Student: The target is the sulfur carrier protein ThiS from Bacteroidota: MNVIVNNKTVELPDAAGINALLAQLNITSPQGIAIAINEQVLPKSEWESCTLKNNDAVLLIRATQGG

The starting antibody Fv, numbered sequentially along each chain, is: VH: QVQLVQSGAEVKKPGASVKVSCKASGYTFRYVAIHWVRQAPGQGLEWMGETVFRIDYTTYNEKFKGKATMTRDTSTSTAYMELSSLRSEDTAVYYCTIDDLSIGGLDYWGQGTLVTVSS VL: DIVMTQTPLSLSVTPGQPASISCRSSQSLPVNDFLYSLEWYLQKPGQSPKLLIYKISNRASGVPDRFSGSGSGTGFTLKISRVEAEDVGVYYCFQNGVLPGTFGGGTKLEIK

A model of the two together, with the target as the first chain:
């Protein structure tokens, strides 16, 4: 399936989760990252249970640490 | 073509507030971030924070938390930065700049807004 | 905060000669092209900054090929193979891989 990550198309296995996305993008430390899917911010507590769908719009956003 | 047009120069007294606007046009990407960068007179550049336009998600440089409030109005394609409790060290040119999120660079810059804080 | 140290603070170059500007980060910068970038900007006198280089070595649209960027870890370099009069201004490196984003102190380029 294809998703759109920060305006770029990314190919993923069907039913891929957030962790599979981050692994494919070589993001090994998710600290300081916020994720929005289809314009809704996804809380980190929901990352493990989230399944991406074809053509989902994903935003990877730099989040403030120790603000 | 992409353009960022900022509001005009401001002169303020210490303790006042100022709100700088940045109207963006001509970009084609659905998702963009507007960044704010300041430059004190004769000094270098300092990153203040960013707002992802369509989801209203703002990330601040910790140095400016409580000083700056960054907002946007998607209906007018305009970003705003409000500076509160102004002090003389807030005197600077404030730039907005746009990030298309795909290349990671600050591609286009506004003309800058001079904010002068004098007693 | 990551400190970006630029050297030299200024340089004066005869037209047609090469120039090299260094930027050193206080920590190793992350290697991930999706969220993180080391960038170079030129601010010409009286103008807003302009993006020259993004992701260490990629030229922005419209930037002449006499500009090149390189580096890894903590050390980064901007090179101008043949300096022209229009290259006058202040050059800044910028990291936006570790919040907050931080600029180098700048390098002023002048023509001899």
């Amino acid at each position: 399936m294809n998703v759109i990550v920060n305006n770029k198309t990314v190919e993923l296995p069907d039913a891929a989760g957030i962790n599979a996305l981050l692994a494919q993008l070589n993001i090994t430390s998710p600290q300081g990252i916020a994720i929005a899917i289809n314009e809704q911010v996804l809380p980190k507590s929901e990352w493990e249970s989230c399944t991406l769908k074809n053509n989902d719009a994903v935003l990877l956003i730099r989040a403030t640490q120790g603000g | 073509q992409v353009q960022l047009v900022q509001s005009g120069a401001e002169v303020k007294k210490p303790g006042a507030s100022v709100k700088v606007s940045c109207k963006a046009s001509g970009y084609t990407f659905r998702y963009v971030a507007i960044h704010w960068v300041r430059q004190a007179p004769g000094q270098g550049l300092e990153w203040m924070g960013e707002t992802v336009f369509r989801i209203d998600y703002t990330t601040y440089n910790e140095k400016f938390k409580g000083k700056a409030t960054m907002t946007r109005d998607t209906s007018t394609s305009t970003a705003y930065m409000e500076l509160s409790s102004l002090r003389s060290e807030d005197t600077a040119v404030y730039y907005c700049t746009i990030d298309d999120l795909s290349i990671g660079g600050l591609d286009y810059w506004g003309q800058g807004t001079l904010v002068t804080v004098s007693s | 905060d990551i400190v970006m140290t630029q050297t030299p603070l200024s340089l004066s170059v005869t037209p047609g000669q090469p120039a090299s500007i260094s930027c050193r980060s206080s920590q190793s910068l992350p290697v991930n092209d999706f969220l993180y970038s080391l960038e170079w900007y030129l601010q010409k006198p009286g103008q807003s900054p302009k993006l020259l280089i993004y992701k260490i070595s990629n030229r922005a649209s419209g930037v002449p090929d006499r500009f090149s960027g390189s580096g890894s870890g903590t050390g980064f370099t901007l090179k101008i193979s043949r300096v022209e009069a229009e290259d006058v201004g202040v050059y800044y490196c910028f990291q936006n891989g570790v919040l907050p984003g931080t600029f180098g102190g700048g390098t002023k380029l002048e023509i001899k």

Tutor: All structures and binding changes here are a model's predictions, not measurements.

Student: The first candidate is VH L101G + VL F34P. VH Leu101 touches target Asn6, while VL Phe34 covers target Val5, Asn6, Lys8, Val10, Leu25 and Leu60. Is it a help, a hindrance, or neither?

Tutor: A predicted hindrance, so the starting design remains the current lead. The glycine only grazes Asn6, and the proline meets just target Ile27. Losing the ring's broad hydrophobic contact probably hurts.

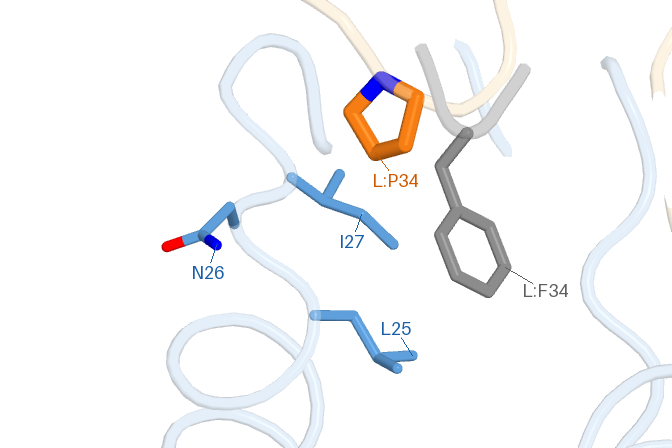
VL F34P near target Leu25, Asn26 and Ile27, with the old side chain overlaid in gray, the new one orange and target residues blue. Throughout, dashed lines are the polar contacts of just the one model drawn; the discussion ignores those that don't recur across predictions.

Student: VH Phe29 touches target Asn7, and VH Ala33 has no steady partner. In what direction, if any, would VH F29Y + A33F move binding?

Tutor: Upward, by prediction, making this the current lead. The tyrosine keeps Asn7, while VH Phe33 reaches target Leu59 and Ile61. Covering those nonpolar strand residues plausibly helps, though neither substitution is isolated.

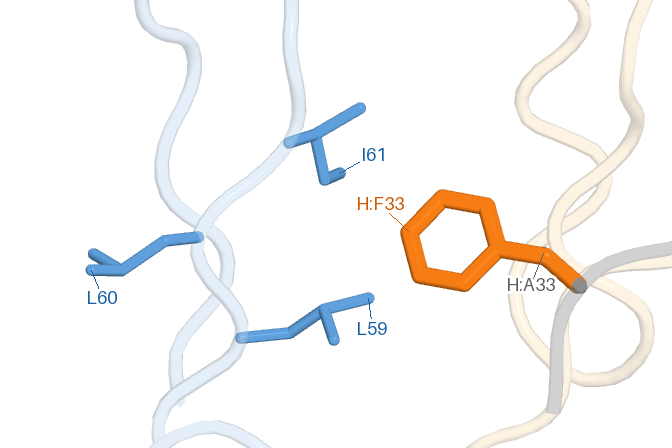
VH A33F with target Leu59, Leu60 and Ile61.

Student: VH Tyr31 lies against target Glu39, Ala57 and Leu59, and VH Ser102 skims target Lys8. Which way does predicted affinity move with VH Y31D + S102K?

Tutor: Downward. The aspartate keeps only a backbone hydrogen bond to target Asn7, the lysine adds nothing, and VH Arg30 loses its salt bridge to Glu39. An acid may be unwelcome near that glutamate.

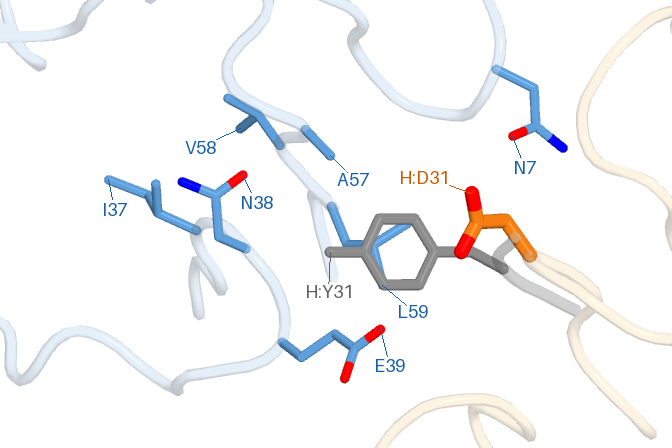
VH Y31D with target Asn7, Glu39, Ala57 and Leu59.

Student: VH Tyr29 touches target Asn7, and VH Leu101 contacts target Asn6, Asn7 and Lys8. How would a binder carrying VH Y29M + L101G fare?

Tutor: Likely worse than the current lead. Methionine still meets Asn7, but glycine offers only a backbone hydrogen bond to Asn6, and VH Tyr31 loses hydrogen bonds. Either substitution might loosen the loops.

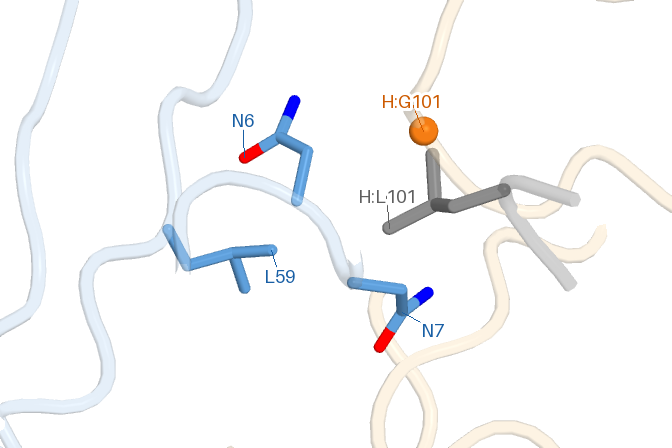
VH L101G with target Asn6, Asn7 and Leu59.

Student: What is your verdict on VH I55V + VL L99V? The isoleucine touches target Glu39, and the leucine target Arg62, Ala63 and Thr64.

Tutor: A predicted help, and both carry forward. VL Val99 keeps the same partners, while VH Val55 adds target Ala36. Shorter nonpolar side chains may fit more snugly.

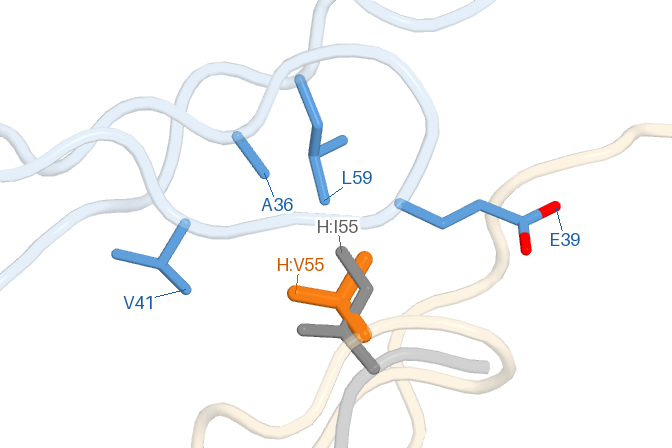
VH I55V with target Ala36 and Glu39.

Student: VL Asn32 hydrogen-bonds to target Leu25's backbone, and VL Leu35 rests on target Ile27 and Ile33. Where, if anywhere, would VL N32Q + L35D move binding?

Tutor: It is expected to stay put, so neither is kept. The glutamine barely reaches the target and the aspartate has no steady contact, but VL Phe34 picks up both isoleucines, perhaps compensating.

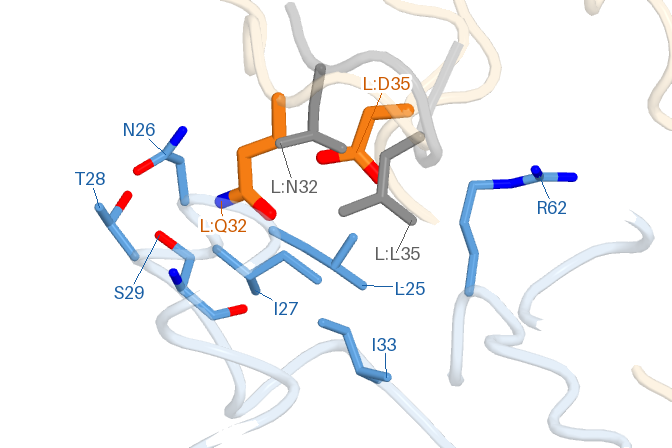
VL N32Q + L35D with target Leu25, Ile27 and Ile33.

Student: VH Val55 touches target Ala36 and Glu39, and VH Leu101 target Asn6 and Asn7. Which way does affinity go with VH V55A + L101A?

Tutor: Nowhere, in the model. VH Ala55 only brushes its partners, and VH Ala101 retains Asn6. Bulk seems dispensable here, although new contacts elsewhere may hide a cost.

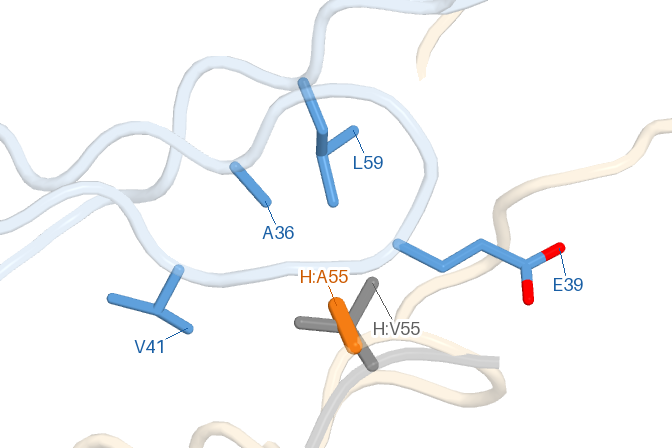
VH V55A with target Ala36 and Glu39.

Student: VH Tyr31 hydrogen-bonds to the target backbone at Asn38, Glu39 and Ala57, as VH Thr59 does at Arg62. How would VH Y31L + T59L fare?

Tutor: Likely on par with the current lead. VH Leu31 loses steady contact and the VH Arg30 salt bridge goes, while VH Leu59 settles against target Arg62 and Ala63. The contacts don't fully explain why such losses are tolerated.

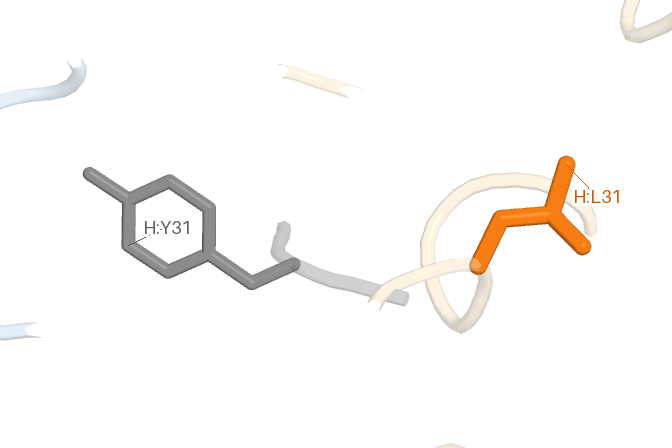
VH Y31L, with the old binder overlaid on the new pose.

Student: Does VH Y57F + D100I help, hinder, or neither? The tyrosine covers target Ala34, Val41 and Ile61, and the aspartate's backbone bonds to target Asn7.

Tutor: Neither, by prediction. Phenylalanine keeps that patch and adds target Ala63, and isoleucine preserves the backbone bond. The hydroxyl and the acid both appear unnecessary.

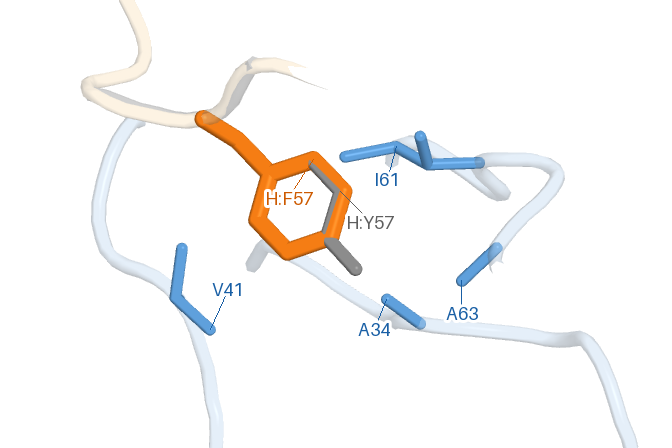
VH Y57F with target Ala34, Val41, Ile61 and Ala63.

Student: Would VH L101G + VL F34Y shift binding either way? The leucine meets target Asn6 and Asn7, and the phenylalanine the patch around target Val5, Leu25 and Leu60.

Tutor: No shift is predicted. Glycine makes little contact, but tyrosine covers much of the patch. That points to the proline as the likelier problem in the first candidate, though the background differs.

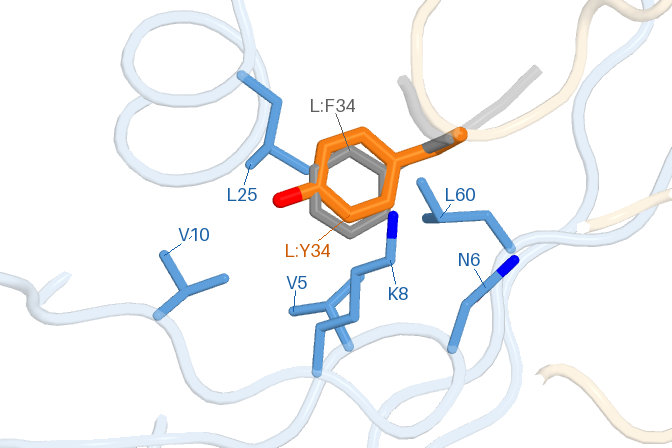
VL F34Y with target Val5, Lys8, Leu25 and Leu60.

Student: Starting from those same contacts, where does affinity go with VH L101T + VL F34W?

Tutor: Computed affinity stays level. Threonine hydrogen-bonds to target Asn6 and Asn7, and tryptophan keeps all the phenylalanine's partners. This patch apparently accepts various aromatic rings.

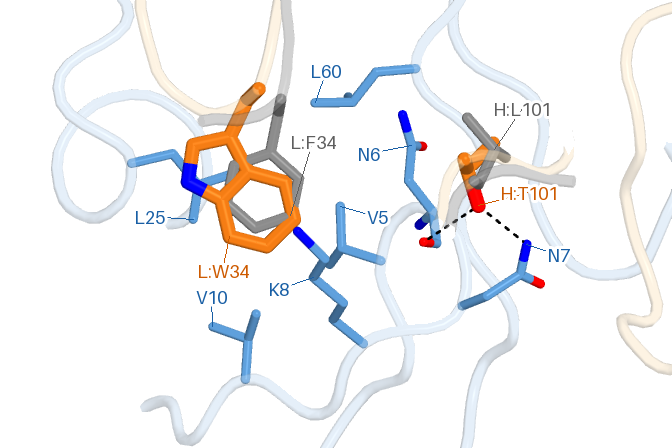
VH L101T + VL F34W with target Asn6, Asn7, Leu25 and Leu60.

Student: VH Arg30 pairs with target Glu39, VH Ser102 has no steady partner, VL Asp33 skims target Lys8, and VL Asn96's backbone bonds to target Arg62. How would VH R30Q + VH S102N + VL D33G + VL N96R compare?

Tutor: Likely worse than the current lead. The salt bridge becomes a hydrogen bond, VH Asn102 and VL Gly33 lack steady contacts, and VL Arg96 sits near Arg62. Charge repulsion is a plausible contributor.

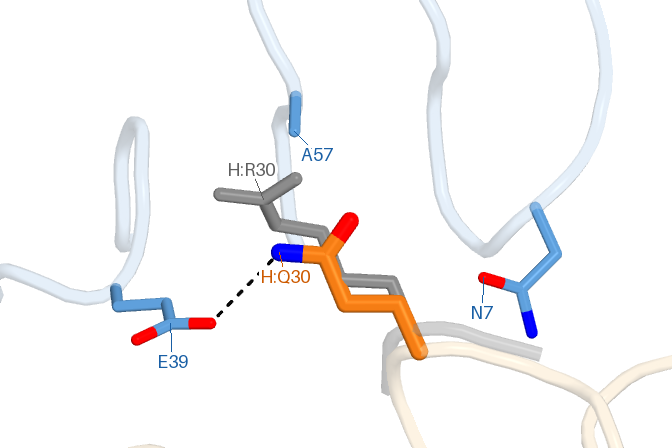
VH R30Q with target Asn7, Glu39 and Ala57.

Student: Your verdict on VH F33Y + L101M? The phenylalanine rests on target Leu59 and Ile61, and the leucine on target Asn6 and Asn7.

Tutor: A hindrance, in the model. Methionine touches Asn6 and Leu59, while tyrosine leaves the nonpolar pair to hydrogen-bond with target Arg62. Those polar bonds may not repay the lost packing.

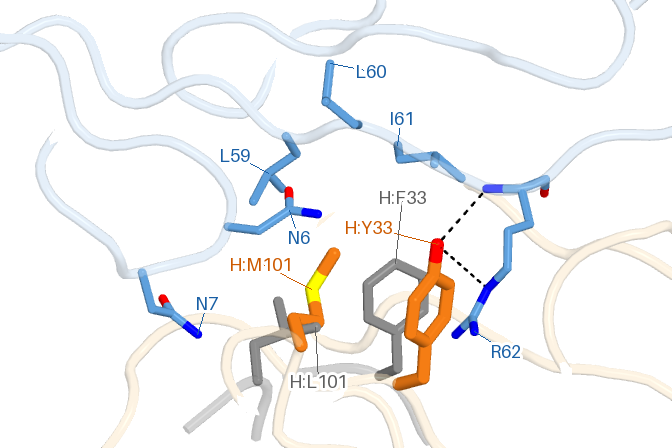
VH F33Y + L101M with target Asn6, Leu59, Ile61 and Arg62.

Student: VH Arg30 contacts target Glu39 and Ala57, and VH Phe33 that same nonpolar pair. In what direction would VH R30N + F33E take binding?

Tutor: Downward, by prediction. Neither new residue holds a steady contact. Glutamate probably suits the hydrophobic surface poorly, and the missing salt bridge may add to the cost.

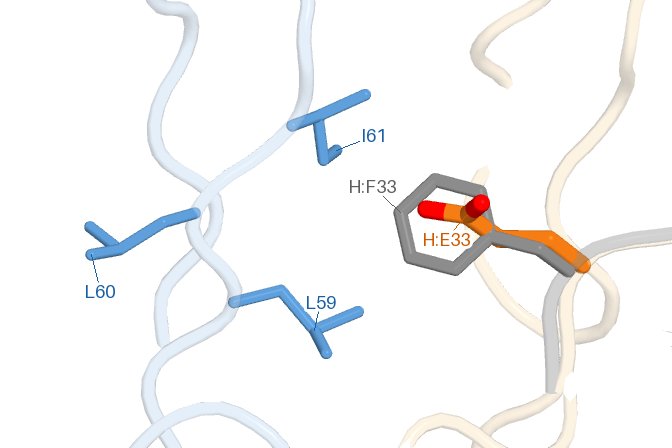
VH F33E with target Leu59, Leu60 and Ile61.

Student: VH Tyr29 touches target Asn7, VH Tyr57 the patch around target Val41, VL Val31 nothing steadily, and VL Val99 target Arg62 through Thr64. Which way does affinity move with VH Y29S + VH Y57F + VL V31E + VL V99L?

Tutor: Nowhere, as modelled. Serine hydrogen-bonds to Asn7, phenylalanine keeps the patch, glutamate stays free, and leucine holds Arg62 and Ala63. Largely preserved contacts probably explain the tie, which leaves the current lead unchanged.

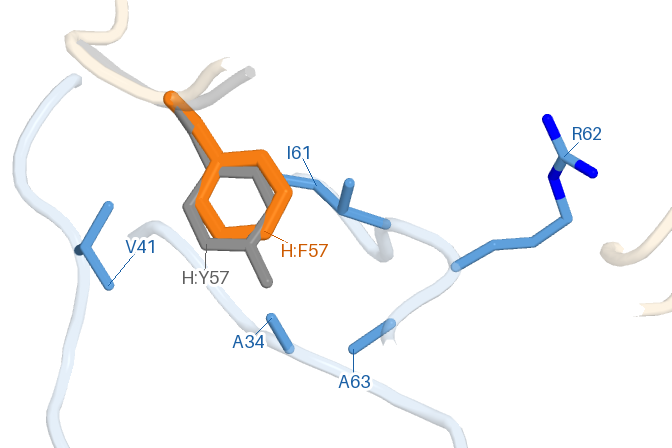
VH Y57F with target Ala34, Val41 and Ile61.

Student: VH Val52 touches target Leu59, VL Tyr36 hydrogen-bonds to target Lys8, and VH Tyr29 and Tyr57 sit as before. How would VH Y29F + VH V52P + VH Y57F + VL Y36G fare?

Tutor: Likely better, and it becomes the current lead. VH Phe29 and Pro52 keep their partners, VH Phe57 adds target Ala63, and VL Gly36 gives up Lys8, which now bonds to VH Leu101's backbone. Proline might stiffen its loop, but no substitution earns individual credit, and VH Y57F also appears in candidates that tie.

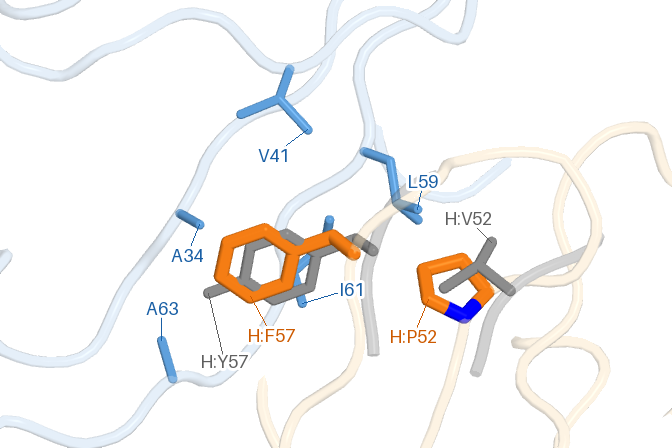
VH V52P + Y57F with target Val41, Leu59, Ile61 and Ala63.

Student: VL Asp33 grazes target Lys8, and VL Gly97 target Arg62. Is VL D33S + G97S a help or a hindrance?

Tutor: Neither is predicted, so the current lead stands. The serines make no steady contact, and there is probably little to lose here.

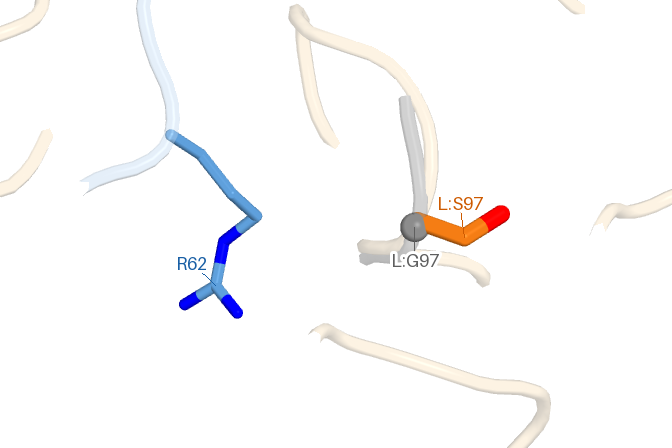
VL G97S with target Arg62.

Student: Which design comes out best overall?

Tutor: The one carrying VH A33F + V52P + I55V + Y57F and VL Y36G + L99V, with VH position 29 back to phenylalanine. It is predicted to bind far better than the start: VH: QVQLVQSGAEVKKPGASVKVSCKASGYTFRYVFIHWVRQAPGQGLEWMGETPFRVDFTTYNEKFKGKATMTRDTSTSTAYMELSSLRSEDTAVYYCTIDDLSIGGLDYWGQGTLVTVSS VL: DIVMTQTPLSLSVTPGQPASISCRSSQSLPVNDFLGSLEWYLQKPGQSPKLLIYKISNRASGVPDRFSGSGSGTGFTLKISRVEAEDVGVYYCFQNGVVPGTFGGGTKLEIK

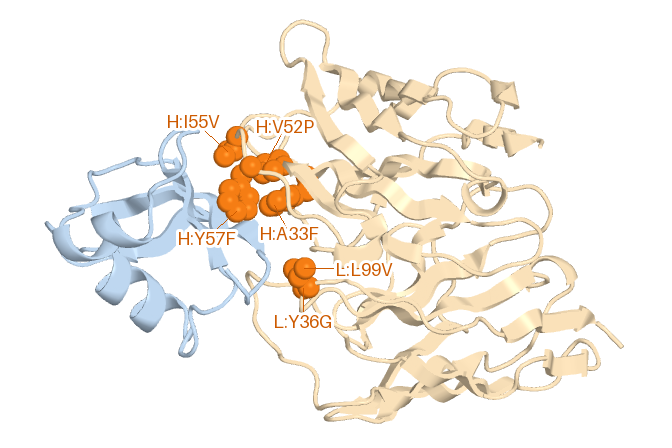
The final complex, with the target pale blue, the binder pale orange and side chains that differ from the start as orange spheres.

Student: So what does this target want from a binder?

Tutor: The predictions favor aromatic rings over its nonpolar strands: VH Phe33 on target Leu59 and Ile61, VH Phe57 on target Ala34, Val41 and Ile61, and an aromatic at VL position 34 over the patch around target Val5 and Leu60. Compact nonpolar residues suit VH positions 52 and 55 and VL position 99.

VH Arg30 and Arg54 complement target Glu39, with VH Tyr31 alongside, although one candidate loses the VH Arg30 and Tyr31 contacts without a net penalty. VH positions 100 and 101, which can bond through their backbones, tolerate several side chains.

The predictions argue against acids at VH positions 31 and 33, tyrosine at VH 33, proline at VL 34, and a positive charge at VL 96 beside target Arg62, though each warning comes from combined substitutions.